Target, the tRNA_anti-like protein from a Saprospiraceae bacterium: MKKYYLGISLIIFCIAGFYVYSTYNKPHKNLLNQKAEFVVKPDEWILEFDTDEVKALNKYLNKIVEVEATLLDVQTIENKTLWTLKTGSELVNIQCEMDPRFIKDAMKHAKKGERVRIQGLCSGKLMDIVLSQVVCLN

Starting nanobody, numbered sequentially along its chain: QVQLVESGGGLVRPGGSLRLSCAASGSSFIALNMGWYRQAPGKQRELVARIFRYGSTNYADSVKGRFTISRDNAKNAVYLQMNSLKPEDTAVYYCNALAYREGFSDYWGQGTQVTVSS

The predicted pose of the binder on its target:
């Protein structure tokens, strides 16, 4: 009977659709008042990704991560403020998409070369580690 | 469709100079940073130099004082002036661009060979 294959296919489609819906329709969190699930040091964080990238992504993806690091650069593109943080690696920086709701307070601390304490959602890793909805905790 | 195209590689004697160029082709995009990485045979790819959109730079320690990165934002182009070349600079040099469009994306060139030999 082909109806079992149709039923199984529909279930798989609904699971995939629910996953996509869940991922894209999550409420934007206010990270300013939430506790980070992880507090990391840049050097140790990079090492986790270098050791086993798949395991590190499973651990950190979509989690709130707090990190303290030196601010290298501040850029504005398409009404988004982007911070680049230094790590101990010459290969890897931390790229931060700043939360626009809190950007005025964050920019009080945006001096290149100074240390900043931030938290954000880990969105993954390209060459650099990528965080979104980033707030400054200083 | 974005393609990064490198040029300027070649064979040069120790102490010589080369200028690498890389430009985006095929479409417009706004790069946050652009840079050069290199990979020697049997080694991992490493950063050589990176330049951010507003001019800040980052260099590997091994090339500081010898290499200079610059960019032309109007052309989406990045340049690497390599002076005082050493045999250990021999590698394939790759152009990289990080862009932001509804998120971060990396783009890579296919690479250009630089050989420093007597």
């Amino acid at each position: 009977m082909k109806k079992y294959y149709l039923g199984i296919s529909l279930i798989i489609f609904c699971i995939a659709g629910f996953y996509v819906y869940s991922t894209y329709n999550k409420p934007h969190k206010n990270l300013l008042n939430q506790k980070a699930e992880f507090v990391v040091k840049p050097d140790e964080w990079i090492l986790e990704f270098d050791t086993d990238e798949v395991k590190a992504l499973n651990k950190y993806l979509n989690k709130i991560v707090e990190v303290e690091a030196t601010l290298l650069d501040v850029q504005t593109i398409e009404n988004k403020t982007l911070w680049t943080l230094k790590t101990g690696s010459e290969l890897v920086n931390i790229q931060c998409e700043m939360d626009p709701r809190f950007i005025k307070d964050a920019m009080k601390h945006a001096k290149k070369g100074e240390r900043v304490r931030i938290q954000g959602l880990c969105s993954g890793k390209l060459m650099d580690i990528v965080l979104s909805q980033v707030v400054c905790l200083n | 469709q974005v393609q990064l195209v490198e040029s300027g590689g070649g064979l040069v004697r120790p102490g010589g100079s080369l200028r690498l160029s890389c430009a985006a082709s095929g479409s417009s995009f706004i790069a946050l940073n652009m840079g050069w990485y290199r990979q020697a045979p049997g080694k991992q790819r490493e950063l050589v130099a990176r330049i951010f959109r507003y001019g800040s730079t980052n260099y590997a320690d091994s090339v500081k004082g010898r290499f200079t990165i610059s960019r032309d934002n109007a052309k989406n182009a990045v340049y690497l002036q390599m002076n005082s070349l050493k045999p250990e600079d021999t590698a394939v040099y790759y152009c990289n661009a990080l862009a932001y469009r509804e998120g971060f994306s990396d783009y890579w060139g296919q690479g250009t060979q630089v050989t420093v030999s007597s």

All structures and binding changes here are computed predictions, unconfirmed by measurement.

Problem. In the binder's CDR3, Y100 contacts target K80, L82 and E97, hydrogen-bonding to E97, while D106 touches target L126 and bonds to the M127 backbone. Could you tell me whether Y100->F + D106->E improves predicted affinity?

Solution. Yes, predicted affinity improves, and this mutant becomes the parent sequence. F100 loses the hydrogen bond but keeps its neighbors and adds target I77. E106 retains the backbone bond and also rests against M127. Among other shifts, binder N33 gains a hydrogen bond to target D128. Broader nonpolar contact may explain the gain, though neither substitution is tested alone.

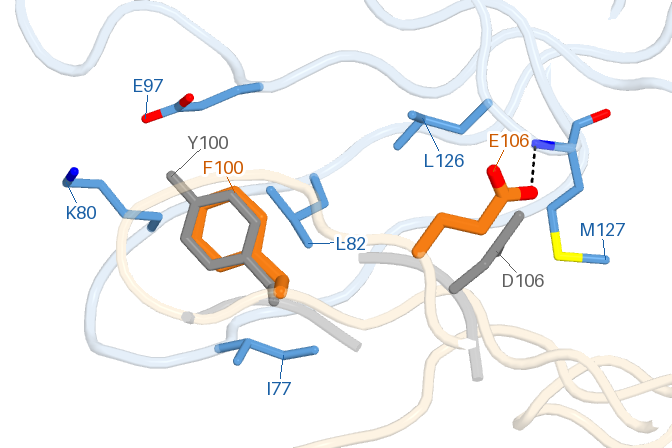
Y100->F + D106->E, with old side chains gray, new ones orange, and target I77, K80, L82, E97, L126 and M127 blue. Only one of the repeated predictions is pictured each time, with dashes for its possible hydrogen bonds; the text follows the consensus of the predictions, so the two can differ.

Problem. Binder I30, in CDR1, leans on target I77. If I introduce I30->S, does predicted binding go down?

Solution. Yes, it is predicted to drop sharply, so the parent sequence stays. No reliable bound structure emerges. Small, polar serine probably cannot cover the hydrophobic I77 as isoleucine does.

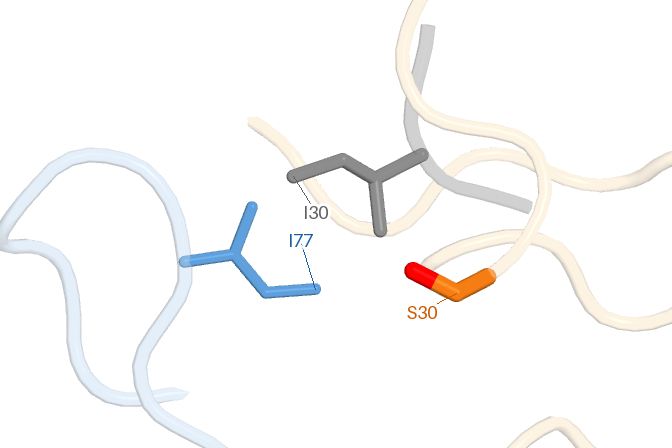
I30->S beside target I77, overlaid on the parent's pose.

Problem. Binder F100 lies against target I77, K80, L82 and E97. Rate F100->G: helps, hurts, or neutral?

Solution. It hurts predicted binding badly and is discarded. The complex cannot be modelled confidently. Glycine removes the ring, presumably uncovering the nonpolar patch at I77 and L82, and may also loosen CDR3.

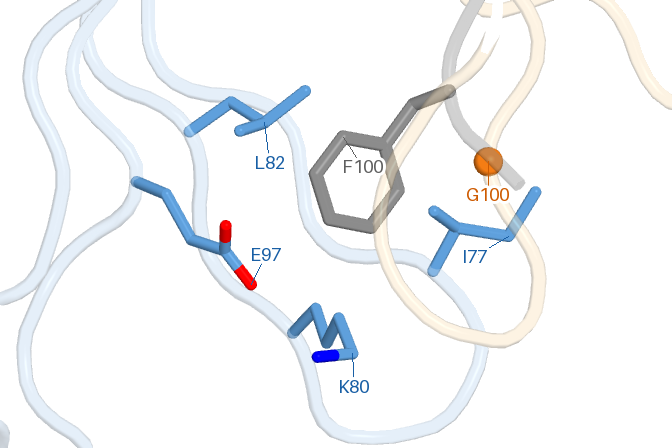
F100->G among target I77, K80, L82 and E97.

Problem. In CDR3, L98 touches target Q95, L126 and M127, and F104 touches target L82, Q95, C96, E97 and V130. Would I regret ordering L98->W + F104->L?

Solution. Probably; predicted binding gets much worse, and the parent sequence stands. The mutant's placement is uncertain. Tryptophan may crowd the target's loop, or leucine may cover its strands less fully than phenylalanine.

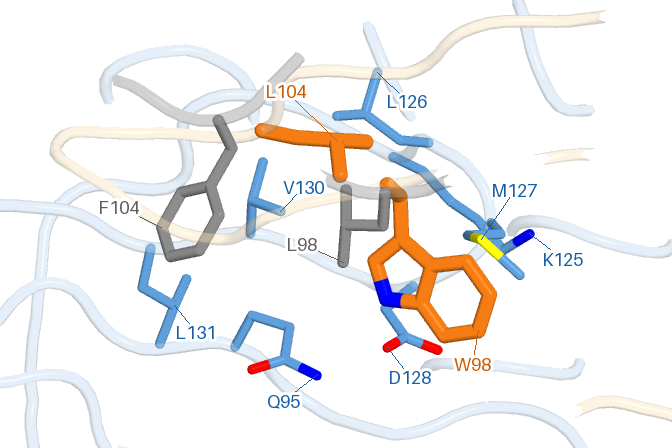
L98->W + F104->L on the parent's pose, near target Q95, L126, M127 and V130.

Problem. R50, in CDR2, forms a salt bridge with target D128 and a hydrogen bond to the L91 backbone. Binder L98 meets target Q95, L126 and M127. Could you say whether R50->E + L98->I improves predicted affinity?

Solution. No, predicted affinity falls steeply, and neither substitution is kept. There is no dependable structure to inspect. Glutamate could repel D128, while isoleucine, branching closer to the backbone, could fit poorly.

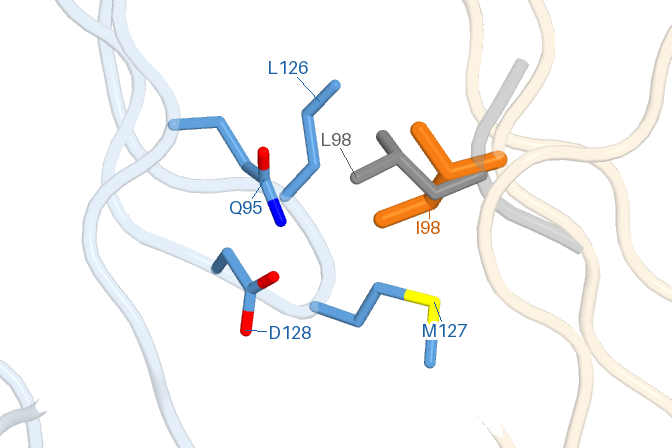
L98->I with target Q95, L126, M127 and D128.

Problem. A31, in CDR1, has no lasting target contact. N58, in CDR2, touches target E90 and L91 and hydrogen-bonds to the E90 backbone. With A31->L + N58->G, does predicted binding go down?

Solution. No, it is predicted to rise, and both substitutions enter the parent sequence. L31 still lacks a steady partner, and G58 only grazes E90 and L91, so the contacts do not explain the gain. Glycine might relieve crowding, but its contribution is not isolated.

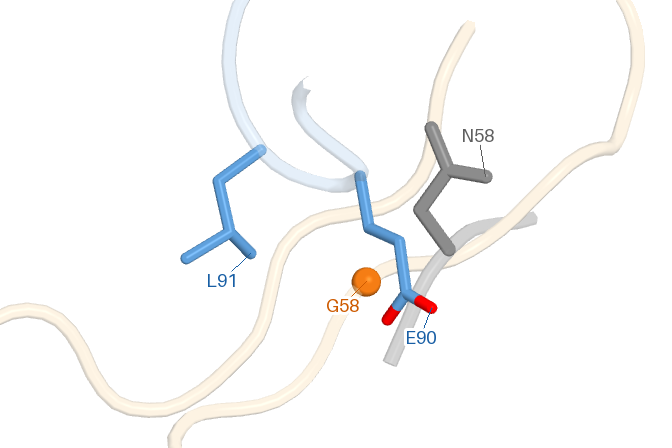
N58->G next to target E90 and L91.

Problem. Y54, in CDR2, contacts target L72 and D73 and hydrogen-bonds to N93. Binder F100 covers target I77, K80, L82 and E97. Rate Y54->A + F100->K: helps, hurts, or neutral?

Solution. It hurts greatly in the prediction, leaving the parent sequence unchanged. No convincing complex appears. Lysine replaces a flat hydrophobic ring with a positive charge near target K80, a plausible cause, although alanine may contribute.

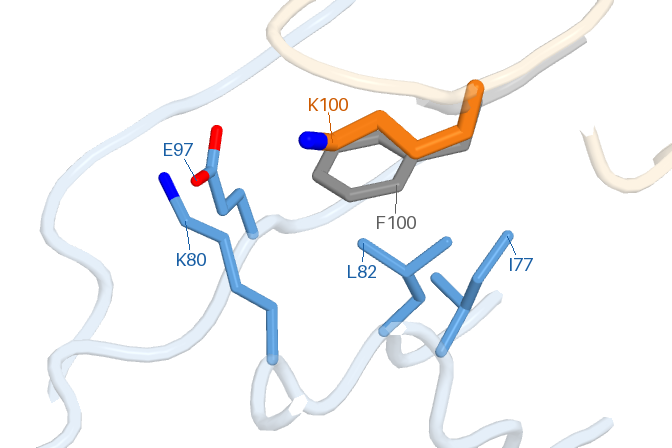
F100->K with target I77, K80, L82 and E97.

Problem. Binder G58 just brushes target E90 and L91. Is G58->L something I'd regret ordering?

Solution. Probably; modelled binding is far weaker, and glycine stays. The mutant finds no clear docking position. Although leucine could in principle pair with L91, there may be too little room, or CDR2 may need glycine's backbone freedom.

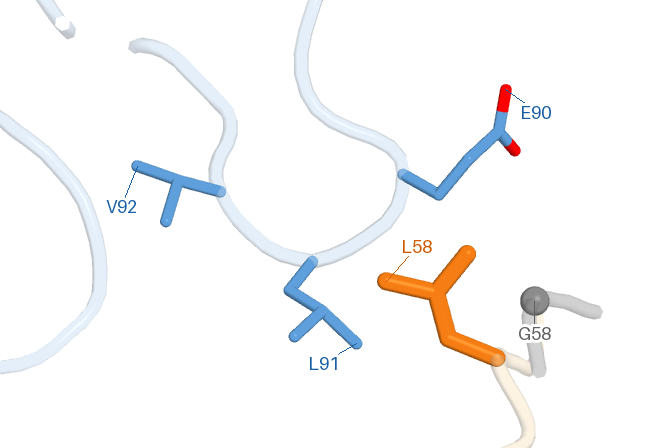
G58->L beside target E90, L91 and V92.

Problem. L32, in CDR1, rests on target L82. Would you tell me whether L32->I improves predicted affinity?

Solution. No, predicted affinity is about steady, so the parent sequence keeps leucine. I32 touches target Q95 instead, and the binder loses some packing elsewhere against target L91, L126 and M127. The position seems to accept either of these similarly sized hydrophobic residues.

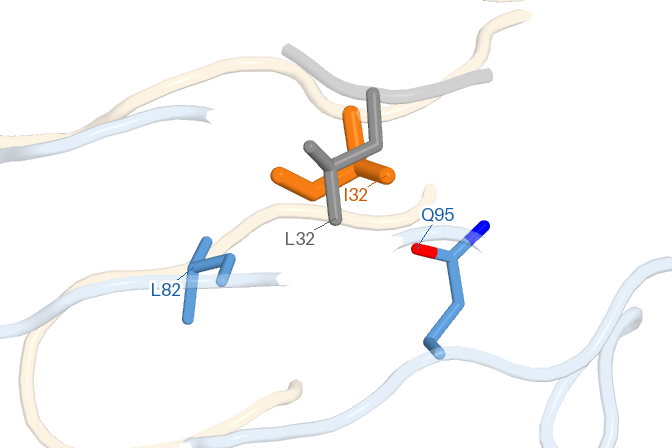
L32->I with target L82 and Q95.

Problem. G35, in CDR1, lightly touches target M127, and Y59, in CDR2, skims target E90 and L91. If I introduce G35->L + Y59->K, does predicted binding go down?

Solution. Yes, it drops heavily in the prediction, and the mutant is set aside. Its binding mode is unresolved, and the faint original contacts explain little. Leucine may be too bulky for a site that held no side chain, but lysine cannot be excluded.

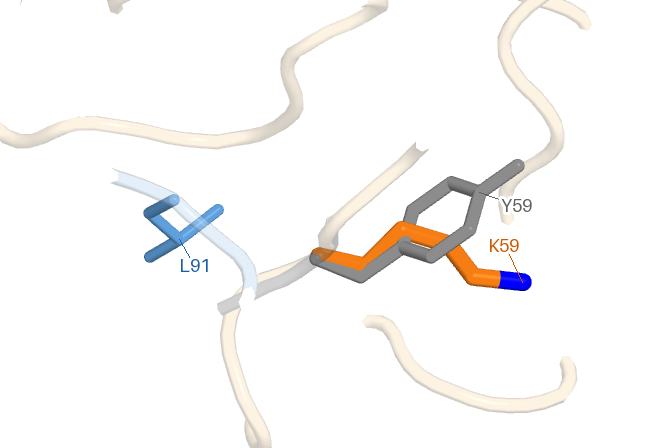
Y59->K near target L91, superimposed on the parent's pose.

Problem. F52, in CDR2, lies on target E90, L91 and N93. Binder F104 spans target L82, Q95, C96, E97 and V130. Rate F52->L + F104->G: helps, hurts, or neutral?

Solution. It hurts predicted binding severely, so both phenylalanines remain. No trustworthy interface is obtained. Removing both rings likely strips away broad packing surfaces, though the share of each is unknown.

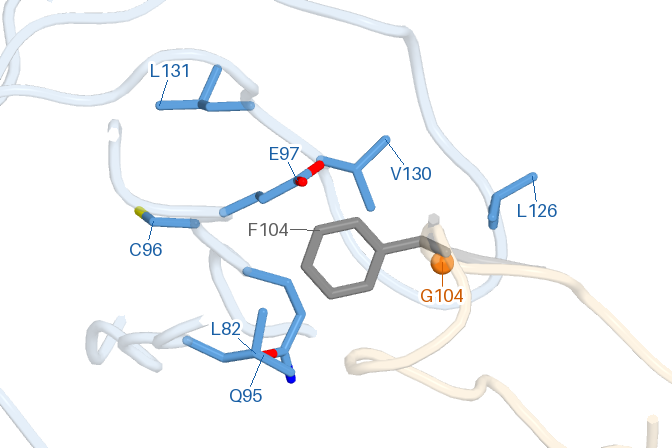
F104->G on the parent's pose, with target L82, Q95, C96, E97 and V130.

Problem. Binder R50 now lies against target L91 and M127, bonds to both backbones and pairs with D128. Binder Y59 has only glancing contact with target E90 and L91. Would I regret ordering R50->L + Y59->I?

Solution. Probably; expected binding is much poorer, and the parent sequence holds. The new contacts cannot be assigned reliably. Leucine lacks arginine's reach and hydrogen-bond donors, which may matter, although I59 could share the blame.

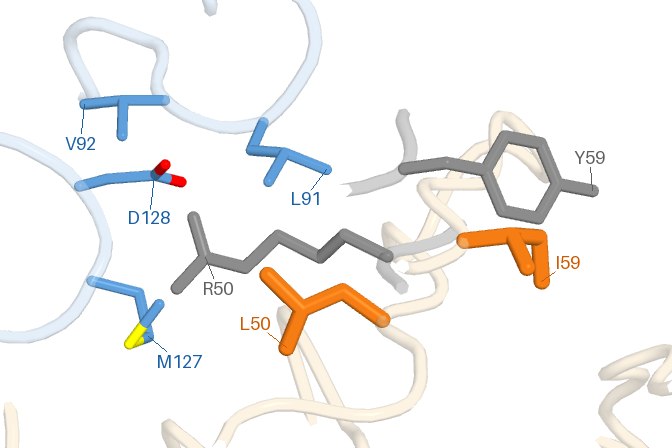
R50->L + Y59->I with target L91, V92, M127 and D128.

Problem. Binder G58 sits at the fringe of target E90 and L91. Could you tell me whether G58->R improves predicted affinity?

Solution. No, predicted affinity plunges, and glycine is retained. No well-defined complex results. Arginine might have paired with E90, but its failure alongside leucine's suggests that size or backbone shape matters more here than charge.

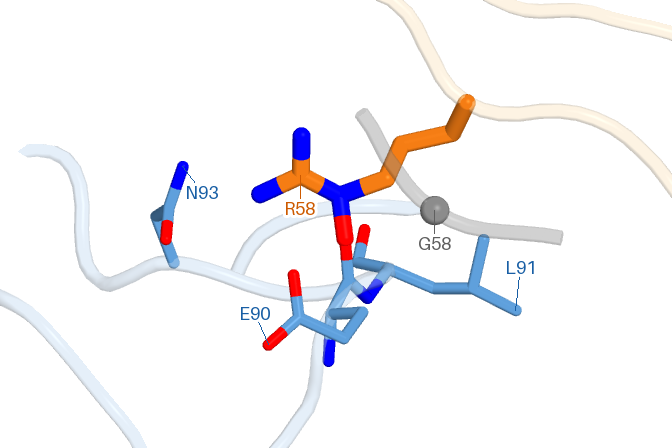
G58->R near target E90, L91 and N93.

Problem. E106, in CDR3, presses against target L126 and M127. With E106->G, does predicted binding go down?

Solution. Yes, a large drop is predicted, and the parent sequence keeps glutamate. The bound arrangement becomes uncertain. Despite its charge, glutamate probably supplies useful packing through its carbon chain, which glycine cannot do.

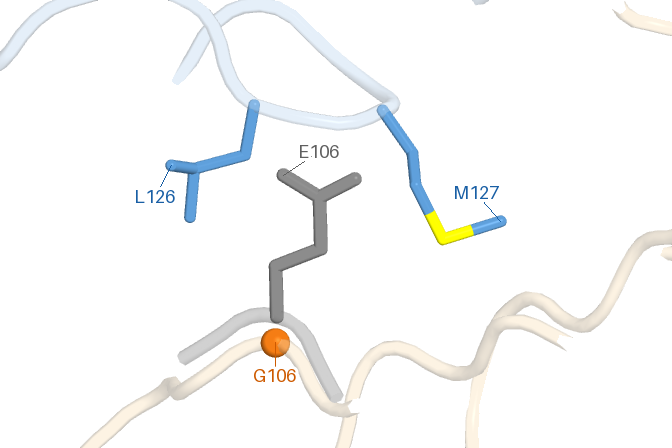
E106->G beside target L126 and M127, placed on the parent's pose.

Problem. Binder R50 engages target L91, M127 and D128, while binder L98 contacts target Q95, L126, M127 and D128. Rate R50->Y + L98->Y: helps, hurts, or neutral?

Solution. It hurts by a wide predicted margin and is not carried forward. The binder cannot be placed with confidence. The rigid rings may crowd M127, or the loss of arginine's polar contacts may be responsible.

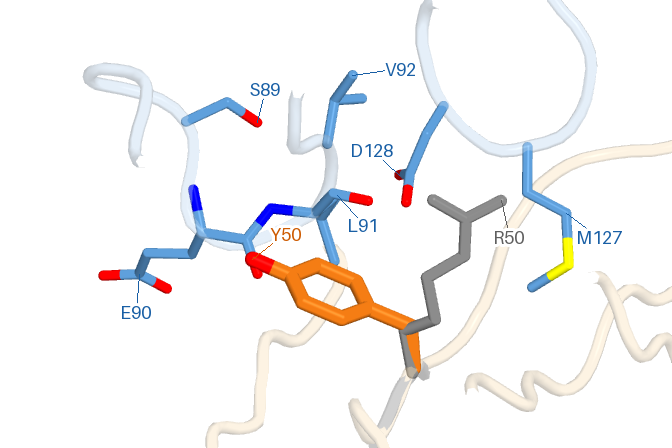
R50->Y on the parent's pose, near target E90, L91, M127 and D128.

Problem. Binder Y54 touches target L72 and D73 and hydrogen-bonds to N93. Is Y54->D something I'd regret ordering?

Solution. No, it improves predicted binding and joins the parent sequence. D54 merely grazes L72. Binder S28 gains a hydrogen bond to target E78, and binder N33 settles against target D128, but salt bridges from binder R50 and K64 to target D128 and E90 disappear. The local contacts do not explain the gain; perhaps a smaller residue lets the binder reseat.

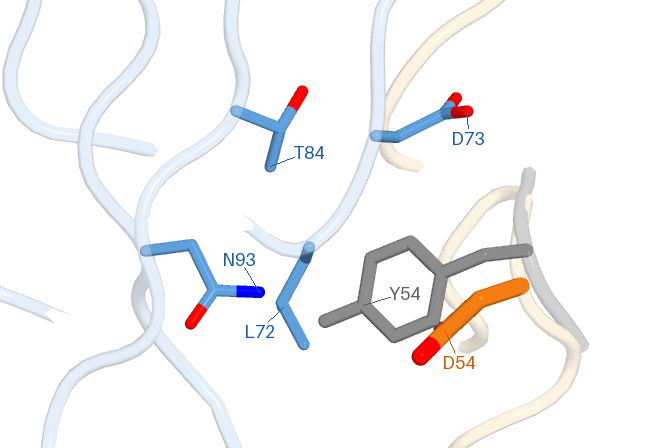
Y54->D with target L72, D73, T84 and N93.

The best design carries Y100->F + D106->E + A31->L + N58->G + Y54->D and is predicted to bind far better than the start: QVQLVESGGGLVRPGGSLRLSCAASGSSFILLNMGWYRQAPGKQRELVARIFRDGSTGYADSVKGRFTISRDNAKNAVYLQMNSLKPEDTAVYYCNALAFREGFSEYWGQGTQVTVSS

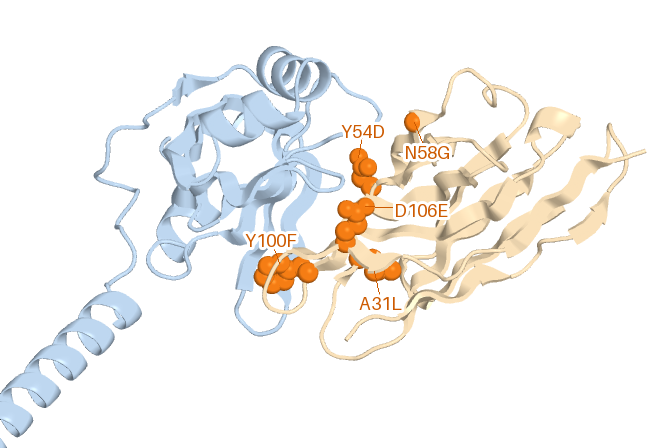
The final complex, with the target pale blue, the binder pale orange and substituted side chains as orange spheres.

The predictions favor hydrophobic cover for the target's strands: binder I30 on target I77, an aromatic ring at binder position 100 over I77 and L82, and probably another at 104 over Q95 and V130. Either leucine or isoleucine serves at 32. Around the target's L126–D128 loop, they favor binder E106 for packing, accompanied by leucine at 98 and hydrogen-bonding N33 and R50, although R50's salt bridge appears dispensable. Binder F52 covers target L91 to N93. The preferences at 50, 52, 98 and 104 rest only on paired substitutions.

In CDR2, the predictions prefer glycine at 58 and aspartate over tyrosine at 54. They argue against bulk at 58, against a small polar residue at 30, and against removing the side chain at 100 or 106.